Designing a minibinder against a putative pre-16S rRNA nuclease

The target is a putative pre-16S rRNA nuclease from Synergistota, or possibly one domain of it.

Target sequence: MERIVAIDIGSVRVGVAVSDPFGSFAQALTVLSTKNDWIEELKKIMDTYKTSKLLVGLPLRTGGNEGPEAVNIREITETIVAKYPNFEIIFWDERFTTVIAQQYLLEGDVSRKGRKQRVDMVAASLLLQSYLDRGRSE

The starting design is a 93-residue minibinder: SLIEELFESMLKFSFQILSLIIGEDSDDEEDKRLIRLLEELGRKIMAAVKKGASKSEVRRLVKEAEDKASDNRLWRKFMAYVRKKVDKVYRLA

Computed backbone of the complex, before any changes:
Amino acid sequence: MERIVAIDIGSVRVGVAVSDPFGSFAQALTVLSTKNDWIEELKKIMDTYKTSKLLVGLPLRTGGNEGPEAVNIREITETIVAKYPNFEIIFWDERFTTVIAQQYLLEGDVSRKGRKQRVDMVAASLLLQSYLDRGRSE
Amino acid sequence: SLIEELFESMLKFSFQILSLIIGEDSDDEEDKRLIRLLEELGRKIMAAVKKGASKSEVRRLVKEAEDKASDNRLWRKFMAYVRKKVDKVYRLA
Repeated sequence: MERIVAIDIGSVRVGVAVSDPFGSFAQALTVLSTKNDWIEELKKIMDTYKTSKLLVGLPLRTGGNEGPEAVNIREITETIVAKYPNFEIIFWDERFTTVIAQQYLLEGDVSRKGRKQRVDMVAASLLLQSYLDRGRSE
Repeated sequence: SLIEELFESMLKFSFQILSLIIGEDSDDEEDKRLIRLLEELGRKIMAAVKKGASKSEVRRLVKEAEDKASDNRLWRKFMAYVRKKVDKVYRLA
């Protein structure tokens, strides 16, 4: 099955996850730094997994409206596509499936130093998993 | 086998999520207990699957693990999620 790479774009870090070979379960991969040429690093990841499918999280507001962060993510994605036009972008709304994961994060102690890189990787994993769980056919 | 690989992927995802929620370096004894329970469940699932366990047998293992900390609301929600993933694995296999 063609793999799907997912990114959760933050201001400092980009969390990256990939689907398993069966397209059933997400796996956290790495965190990229926005201070590096992370789009080129992403291309290397896409090549490693032989995929053109890139899932990008959109942090929509309650009610489905886009805020400034979602607009910024769309602009960043336009830059990615301009550089790599073969990438197949899938935007995924994190409101409804991410709410449960965020409730779990609030119940756990996520604020501790040293856990933020792992949180970014697993957040990308949660995003991808909600997409993989949306249905059996696509 | 396909079903063993699918369960390995499912368990890896489940561990990554639980580790995020509670933190891998937590000093909380309840958090450590939940990690140990998930590790034990994972071992039991893999052992049963290697012997050709049915979906109902694996679901029973999940129920037994759930009952070990059924007073914990996070654990109950997490085990319900794991149960749904068990069903998904058997549908794909």

The target's site combines a loop carrying Asp20, Phe22 and Phe25, the strand that follows it, and a helical surface including Tyr104, Val122, Leu126, Gln129 and Asp133. The binder meets it with helices 1 and 4. All structures and effects on binding described here are computed predictions, not measurements. Each variant is made from, and compared with, the best design so far, called the template. Substitutions are always in the binder.

The first variant changes Gln16 to Ile, Lys85 to Arg and Arg91 to Phe, and is predicted to be damaging. In the template, Gln16 on helix 1 hydrogen-bonds to the backbone of target Ala28. On helix 4, Lys85 forms a salt bridge with target Asp133, and Arg91 lies near the like-charged target Arg136. Isoleucine cannot make that side-chain hydrogen bond, but the variant has no reliable placement, so the cause stays open. The starting design remains the template.

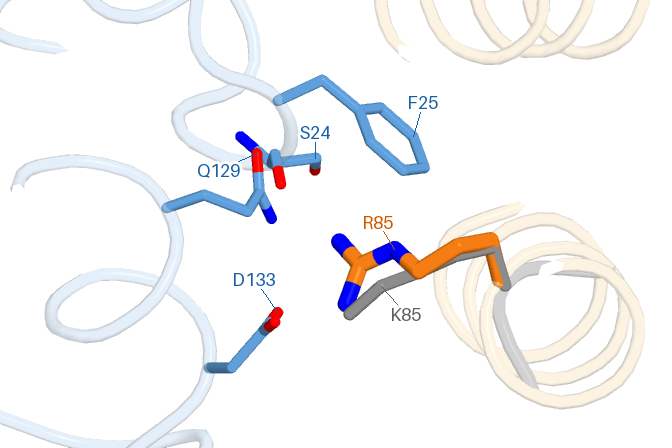
Lys85 to Arg, overlaid on the template's pose, with the old side chain gray, the new one orange and target Ser24, Phe25, Gln129 and Asp133 blue. Here and below, any dashes link polar atoms that lie close in one sampled model; the text counts only contacts that most of the models share.

With Phe13 to Met on helix 1 and Tyr81 to Phe on helix 4, predicted affinity rises. Met13 keeps the contacts with target Ala26 and Gln129 and adds Phe25. Tyr81 only grazes target Gln129, whereas Phe81 rests against target Leu126. The binder also shifts, gaining some contacts along helix 1 and losing others. A flexible methionine and a ring without a hydroxyl may fit this largely nonpolar surface better, though neither can be credited alone. Both are carried forward.

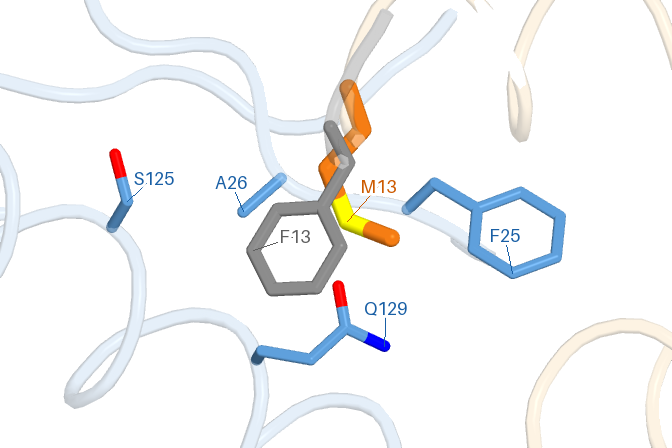
Phe13 to Met, with target Phe25, Ala26, Ser125 and Gln129.

Arg73 to Lys, on helix 4, is predicted to be tolerated, with no clear gain. Both side chains are positive and only brush target Glu107, which probably explains the indifference. The template keeps arginine.

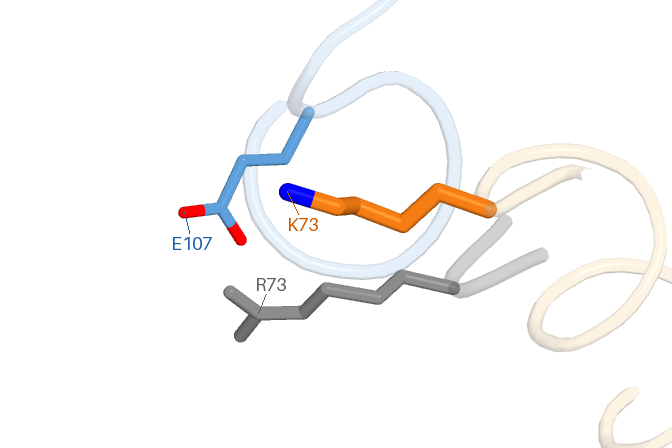
Arg73 to Lys, beside target Glu107.

Pairing Arg73 to Lys with Lys84 to Arg, further along the same helix, leaves predicted affinity about level. Lys73 now lies against target Glu107, while position 84 loses its contact with target Glu138. These charge-preserving changes may offset each other or simply matter little, and neither is kept.

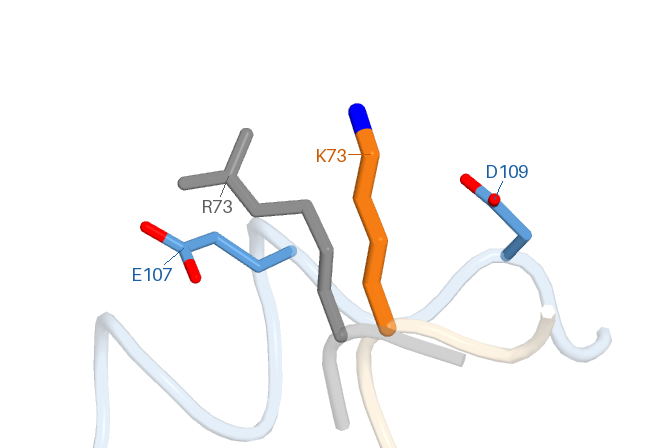
Arg73 to Lys, with target Glu107 and Asp109.

A variant with Arg73 to Gly, Val89 to Tyr and Arg91 to Glu, all on helix 4, is far less likely to bind, by the model. In the template, Val89 sits against target Phe25 and Arg91 against target Arg136. Glutamate might seem a better partner for that arginine, but tyrosine could crowd the phenylalanine and glycine could loosen the helix. No dependable complex emerges to test these ideas, and the variant is dropped.

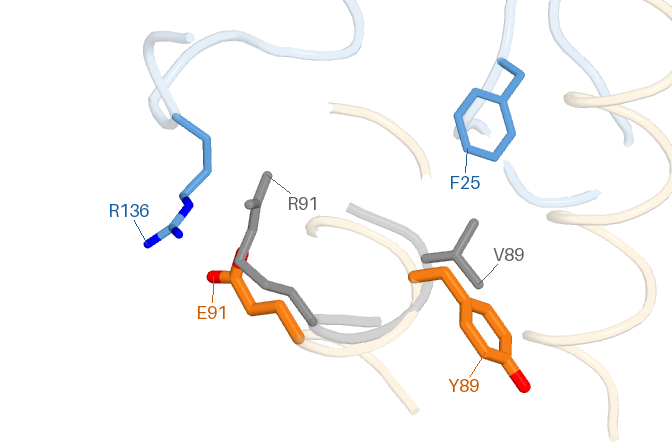
Arg91 to Glu and Val89 to Tyr, overlaid on the template's pose, with target Phe25 and Arg136.

For Glu5 to Ala, Ile17 to Leu and Lys85 to Gln, the predicted effect is positive. On helix 1, the small Ala5 still touches target Phe22, and Leu17 settles against target Val122, which isoleucine hardly reaches. Gln85 stays on target Phe25 but gives up the salt bridge with Asp133, so that ion pair appears dispensable. Closer nonpolar packing may help, although the contributions cannot be separated. This variant becomes the template.

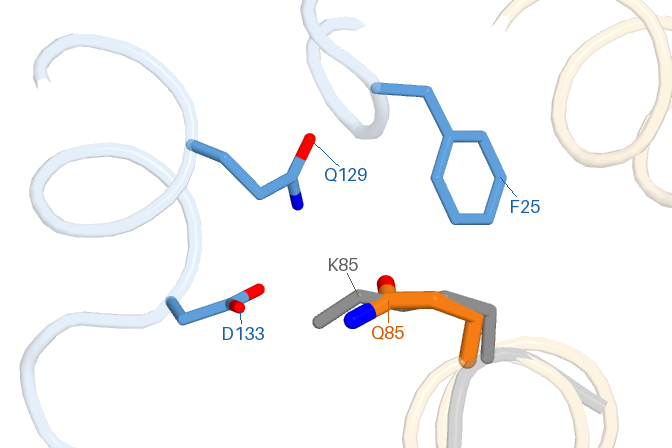
Lys85 to Gln, with target Phe25, Gln129 and Asp133.

Lys77 to Val, on helix 4, is predicted to be advantageous. The lysine only skims target Gln103 and Tyr104, while valine nestles against target Val99 and Ile100. Binder Ile21 also gains contact with target Val122. A compact hydrophobic side chain probably suits this patch better than a long charged one, which is costly to remove from water. Val77 is kept.

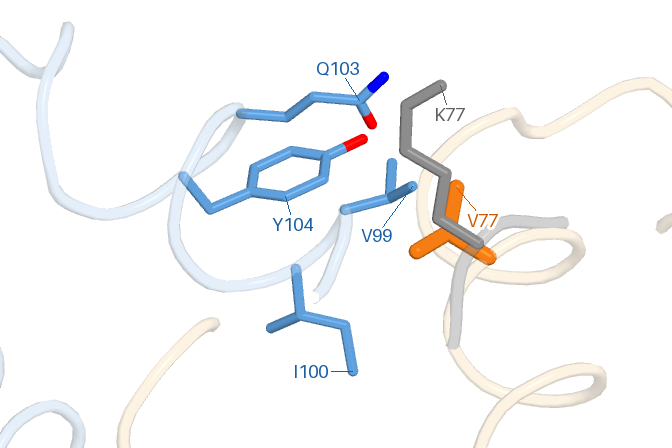
Lys77 to Val, with target Val99, Ile100, Gln103 and Tyr104.

Changing Gln85 to Arg makes predicted affinity fall. Arginine keeps the contact with target Phe25 and restores a salt bridge to Asp133, but binder Leu17 and Ile21 lose their packing against target Leu126 and Val122, respectively. The ion pair may come at the expense of nonpolar fit elsewhere, which is a reason to inspect the whole interface after a local change. Glutamine stays.

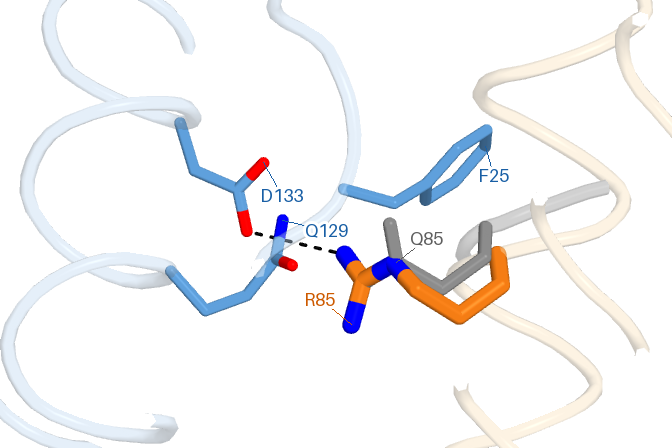
Gln85 to Arg, with target Phe25, Gln129 and Asp133.

Together, Ala5 to Ile, Leu74 to Asn and Val89 to Ile have a strongly negative predicted effect. Leu74, on helix 4, lies against target Tyr104, but the polar asparagine makes only glancing contact there. Ile5 still touches target Phe22, yet binder Leu2 and Leu6 lose that ring, and Ile89 meets target Phe25 as valine does. Poorer cover of the tyrosine and crowding around position 5 are both plausible causes. The template is unchanged.

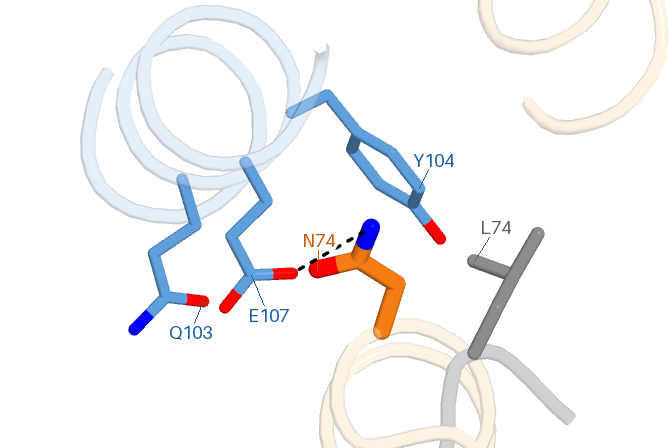
Leu74 to Asn, with target Gln103, Tyr104 and Glu107.

Phe78 to His, on helix 4, makes the design more likely to bind, by the model. Phenylalanine contacts target Ile100, whereas histidine both packs against target Tyr104 and hydrogen-bonds to it. Binder Arg73 also gains contact with target Glu107, while binder Val77 leaves target Ile100. Histidine probably suits the tyrosine because it offers a flat ring and a polar partner in one side chain. His78 joins the template.

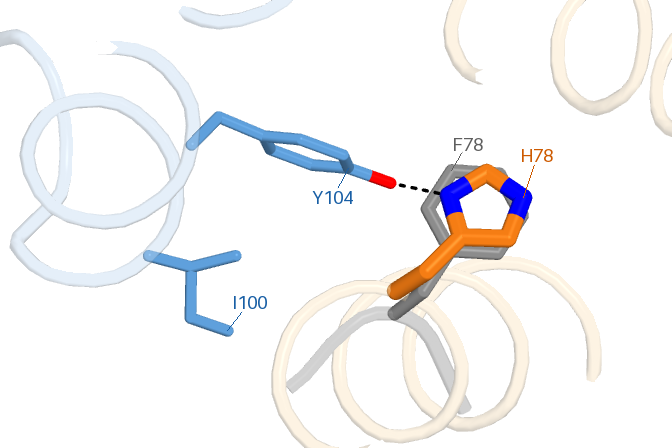
Phe78 to His, with target Ile100 and Tyr104.

Gln85 to Arg is tried on this new template, and its predicted effect is neutral. Gln85 now hydrogen-bonds to target Gln129; arginine trades that bond for packing there and a salt bridge with target Asp133. Binder Leu17 again loses target Leu126 but this time finds target Tyr104, which may compensate. The same substitution can thus fare differently as its surroundings change. Glutamine is retained.

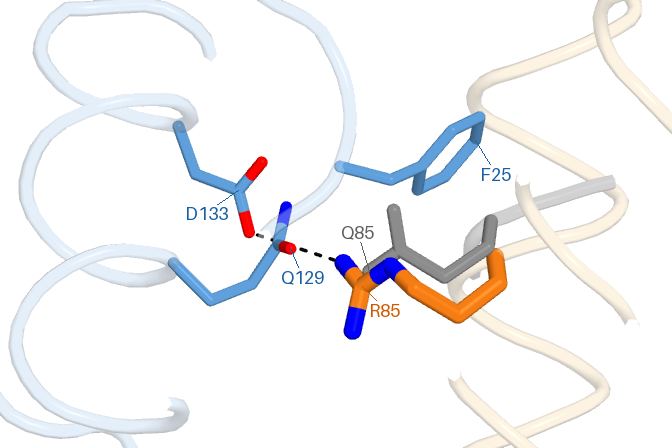
Gln85 to Arg, beside target Phe25, Gln129 and Asp133.

Glu24 to Ala, in a binder loop, is predicted to be tolerated. Neither side chain makes lasting contact with the target, so the charge seems to matter little. The substitution brings no gain and is not kept.

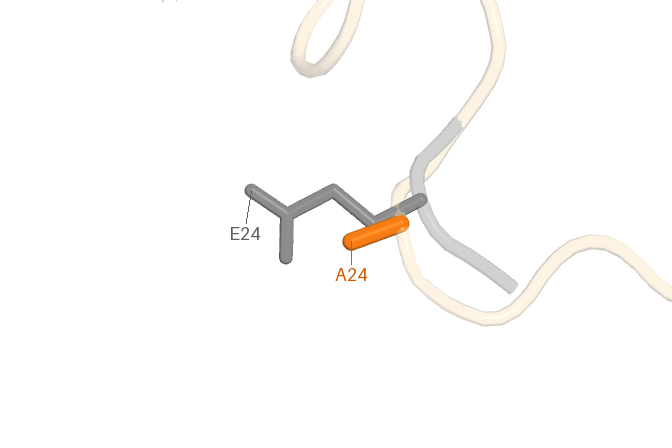
Glu24 to Ala, with no target residue close enough to draw.

With Ala5 to Phe and Met10 to Ile, both on helix 1, predicted affinity falls sharply. In the template, these positions touch target Phe22 and Phe25, respectively. A bulky ring may not fit where alanine does, and branched isoleucine may lack methionine's reach. The model cannot place this variant with confidence, so both explanations are conjecture. It is set aside.

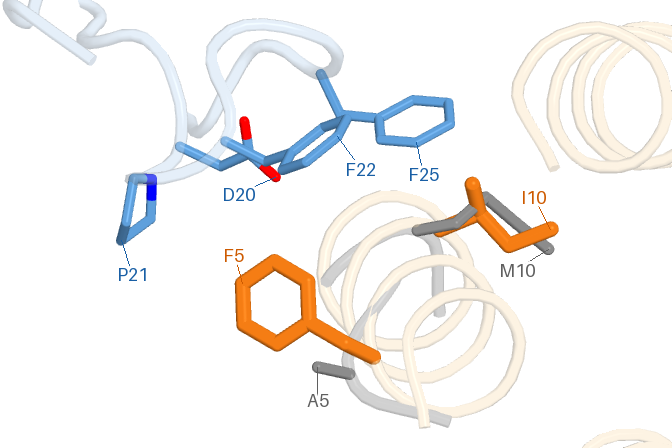
Ala5 to Phe and Met10 to Ile, with target Asp20, Pro21, Phe22 and Phe25.

Returning Leu17 to Ile leaves the design about as likely to bind, by the model. The side chain's contact moves from target Leu126 to Tyr104, suggesting that either isomer can find a hydrophobic partner here. This also cautions against crediting leucine alone for the earlier gain. Leu17 stays.

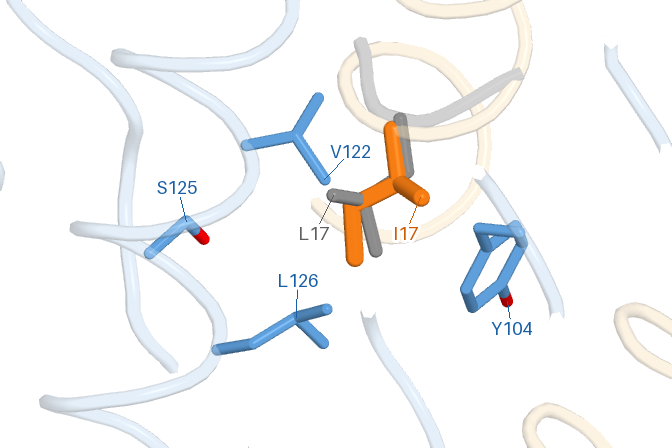
Leu17 to Ile, with target Tyr104, Val122, Ser125 and Leu126.

Ile3 to Lys, early in helix 1, has essentially no predicted effect. Neither residue engages the target steadily, and although binder Phe81 loses contact with target Gln129, there is no evident cost. The template keeps isoleucine.

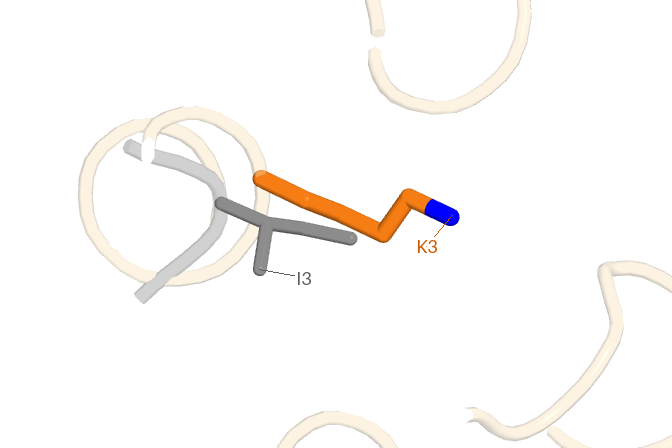
Ile3 to Lys, with no target residue near enough to show.

Combining Leu17 to Ile with Glu29 to Pro and Met46 to Arg is predicted to be tolerated. Position 17 again exchanges target Leu126 for Tyr104. The other positions, on helix 2, have no stable target contact before or after, which may explain why such drastic chemical changes register so little. None is carried forward.

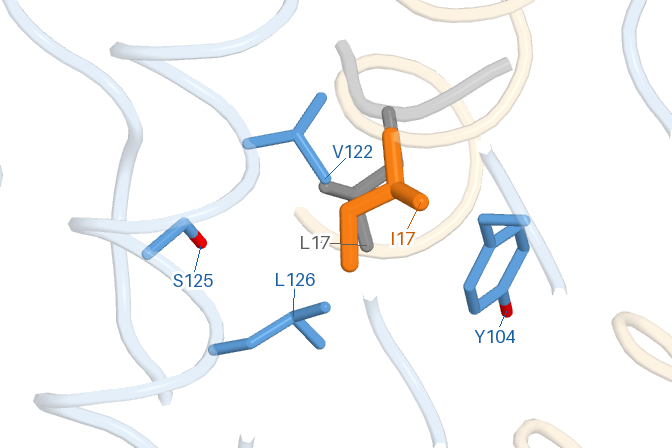
Leu17 to Ile, beside target Tyr104, Val122, Ser125 and Leu126.

Val89 to Ile alone leaves predicted affinity about the same. Both residues rest on target Phe25, so there seems to be room for an extra carbon. This points toward Ile5 or Asn74 as the trouble in the earlier variant containing Ile89, although the template has changed since. Valine remains.

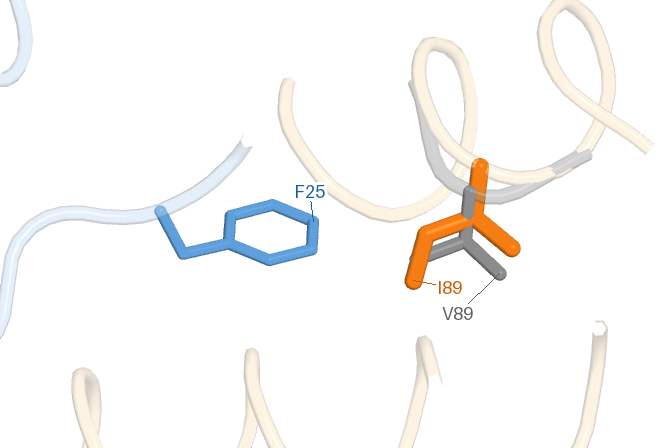
Val89 to Ile, with target Phe25.

For Lys84 to Arg alone, the predicted effect is negligible. Lysine is now at the fringe of target Thr98 and Asp133, while arginine reaches target Ile100. The added contact brings no evident benefit, and the substitution is not adopted.

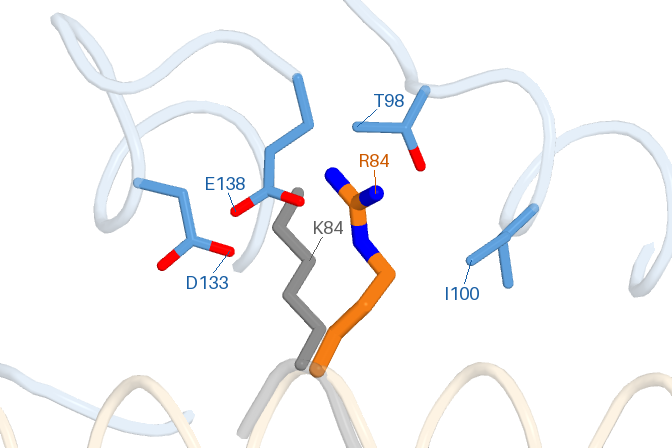
Lys84 to Arg, with target Thr98, Ile100, Asp133 and Glu138.

The best design overall carries Glu5 to Ala, Phe13 to Met, Ile17 to Leu, Lys77 to Val, Phe78 to His, Tyr81 to Phe and Lys85 to Gln. By the model, it is far more likely to bind than the starting design, and its interface is predicted with confidence.

Final sequence: SLIEALFESMLKMSFQLLSLIIGEDSDDEEDKRLIRLLEELGRKIMAAVKKGASKSEVRRLVKEAEDKASDNRLWRVHMAFVRKQVDKVYRLA

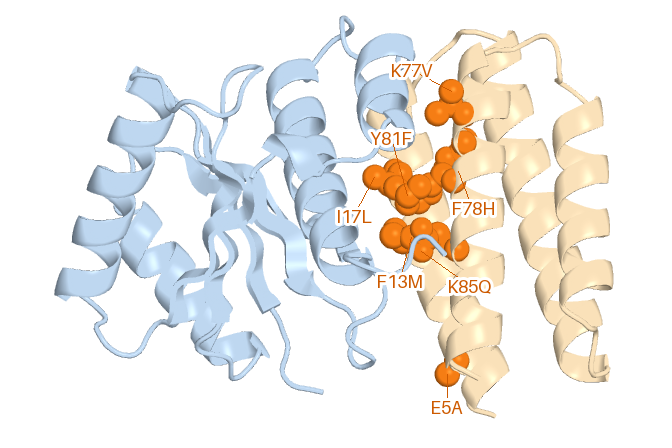
The whole final complex, with the target pale blue, the binder pale orange and side chains that differ from the start as orange spheres.

Against this target, the predictions favor a closely fitted hydrophobic face with well-placed polar groups. On binder helix 1, Leu2, a small Ala5 and Leu6 surround target Phe22, and the flexible Met10 and Met13 cover target Phe25. Aliphatic side chains at binder positions 17, 20 and 21 meet the target helices around Tyr104, Val122 and Leu126, with leucine or isoleucine serving at 17. Binder Ser9 and Gln16 add hydrogen bonds to target Asp20 and the Ala28 backbone.

On helix 4, the clearest preferences, each isolated by a single substitution, are a compact nonpolar valine at 77 and a hydrogen-bonding histidine at 78. These join binder Leu74 and Phe81 around target Tyr104. Beside target Phe25, the predictions favor glutamine at binder position 85 and valine or isoleucine at 89. Binder Arg73 and Lys88 form salt bridges with target Glu107 and Asp133, but adding another through Arg85 is neutral or damaging in the model, and changes away from the interface offer no predicted gain. Bulky hydrophobic residues at 5, isoleucine at 10 or 16, glycine at 73, asparagine at 74, tyrosine at 89 and phenylalanine or glutamate at 91 are best avoided, with the caveat that each appears only in an unfavorable combination and is never tested alone.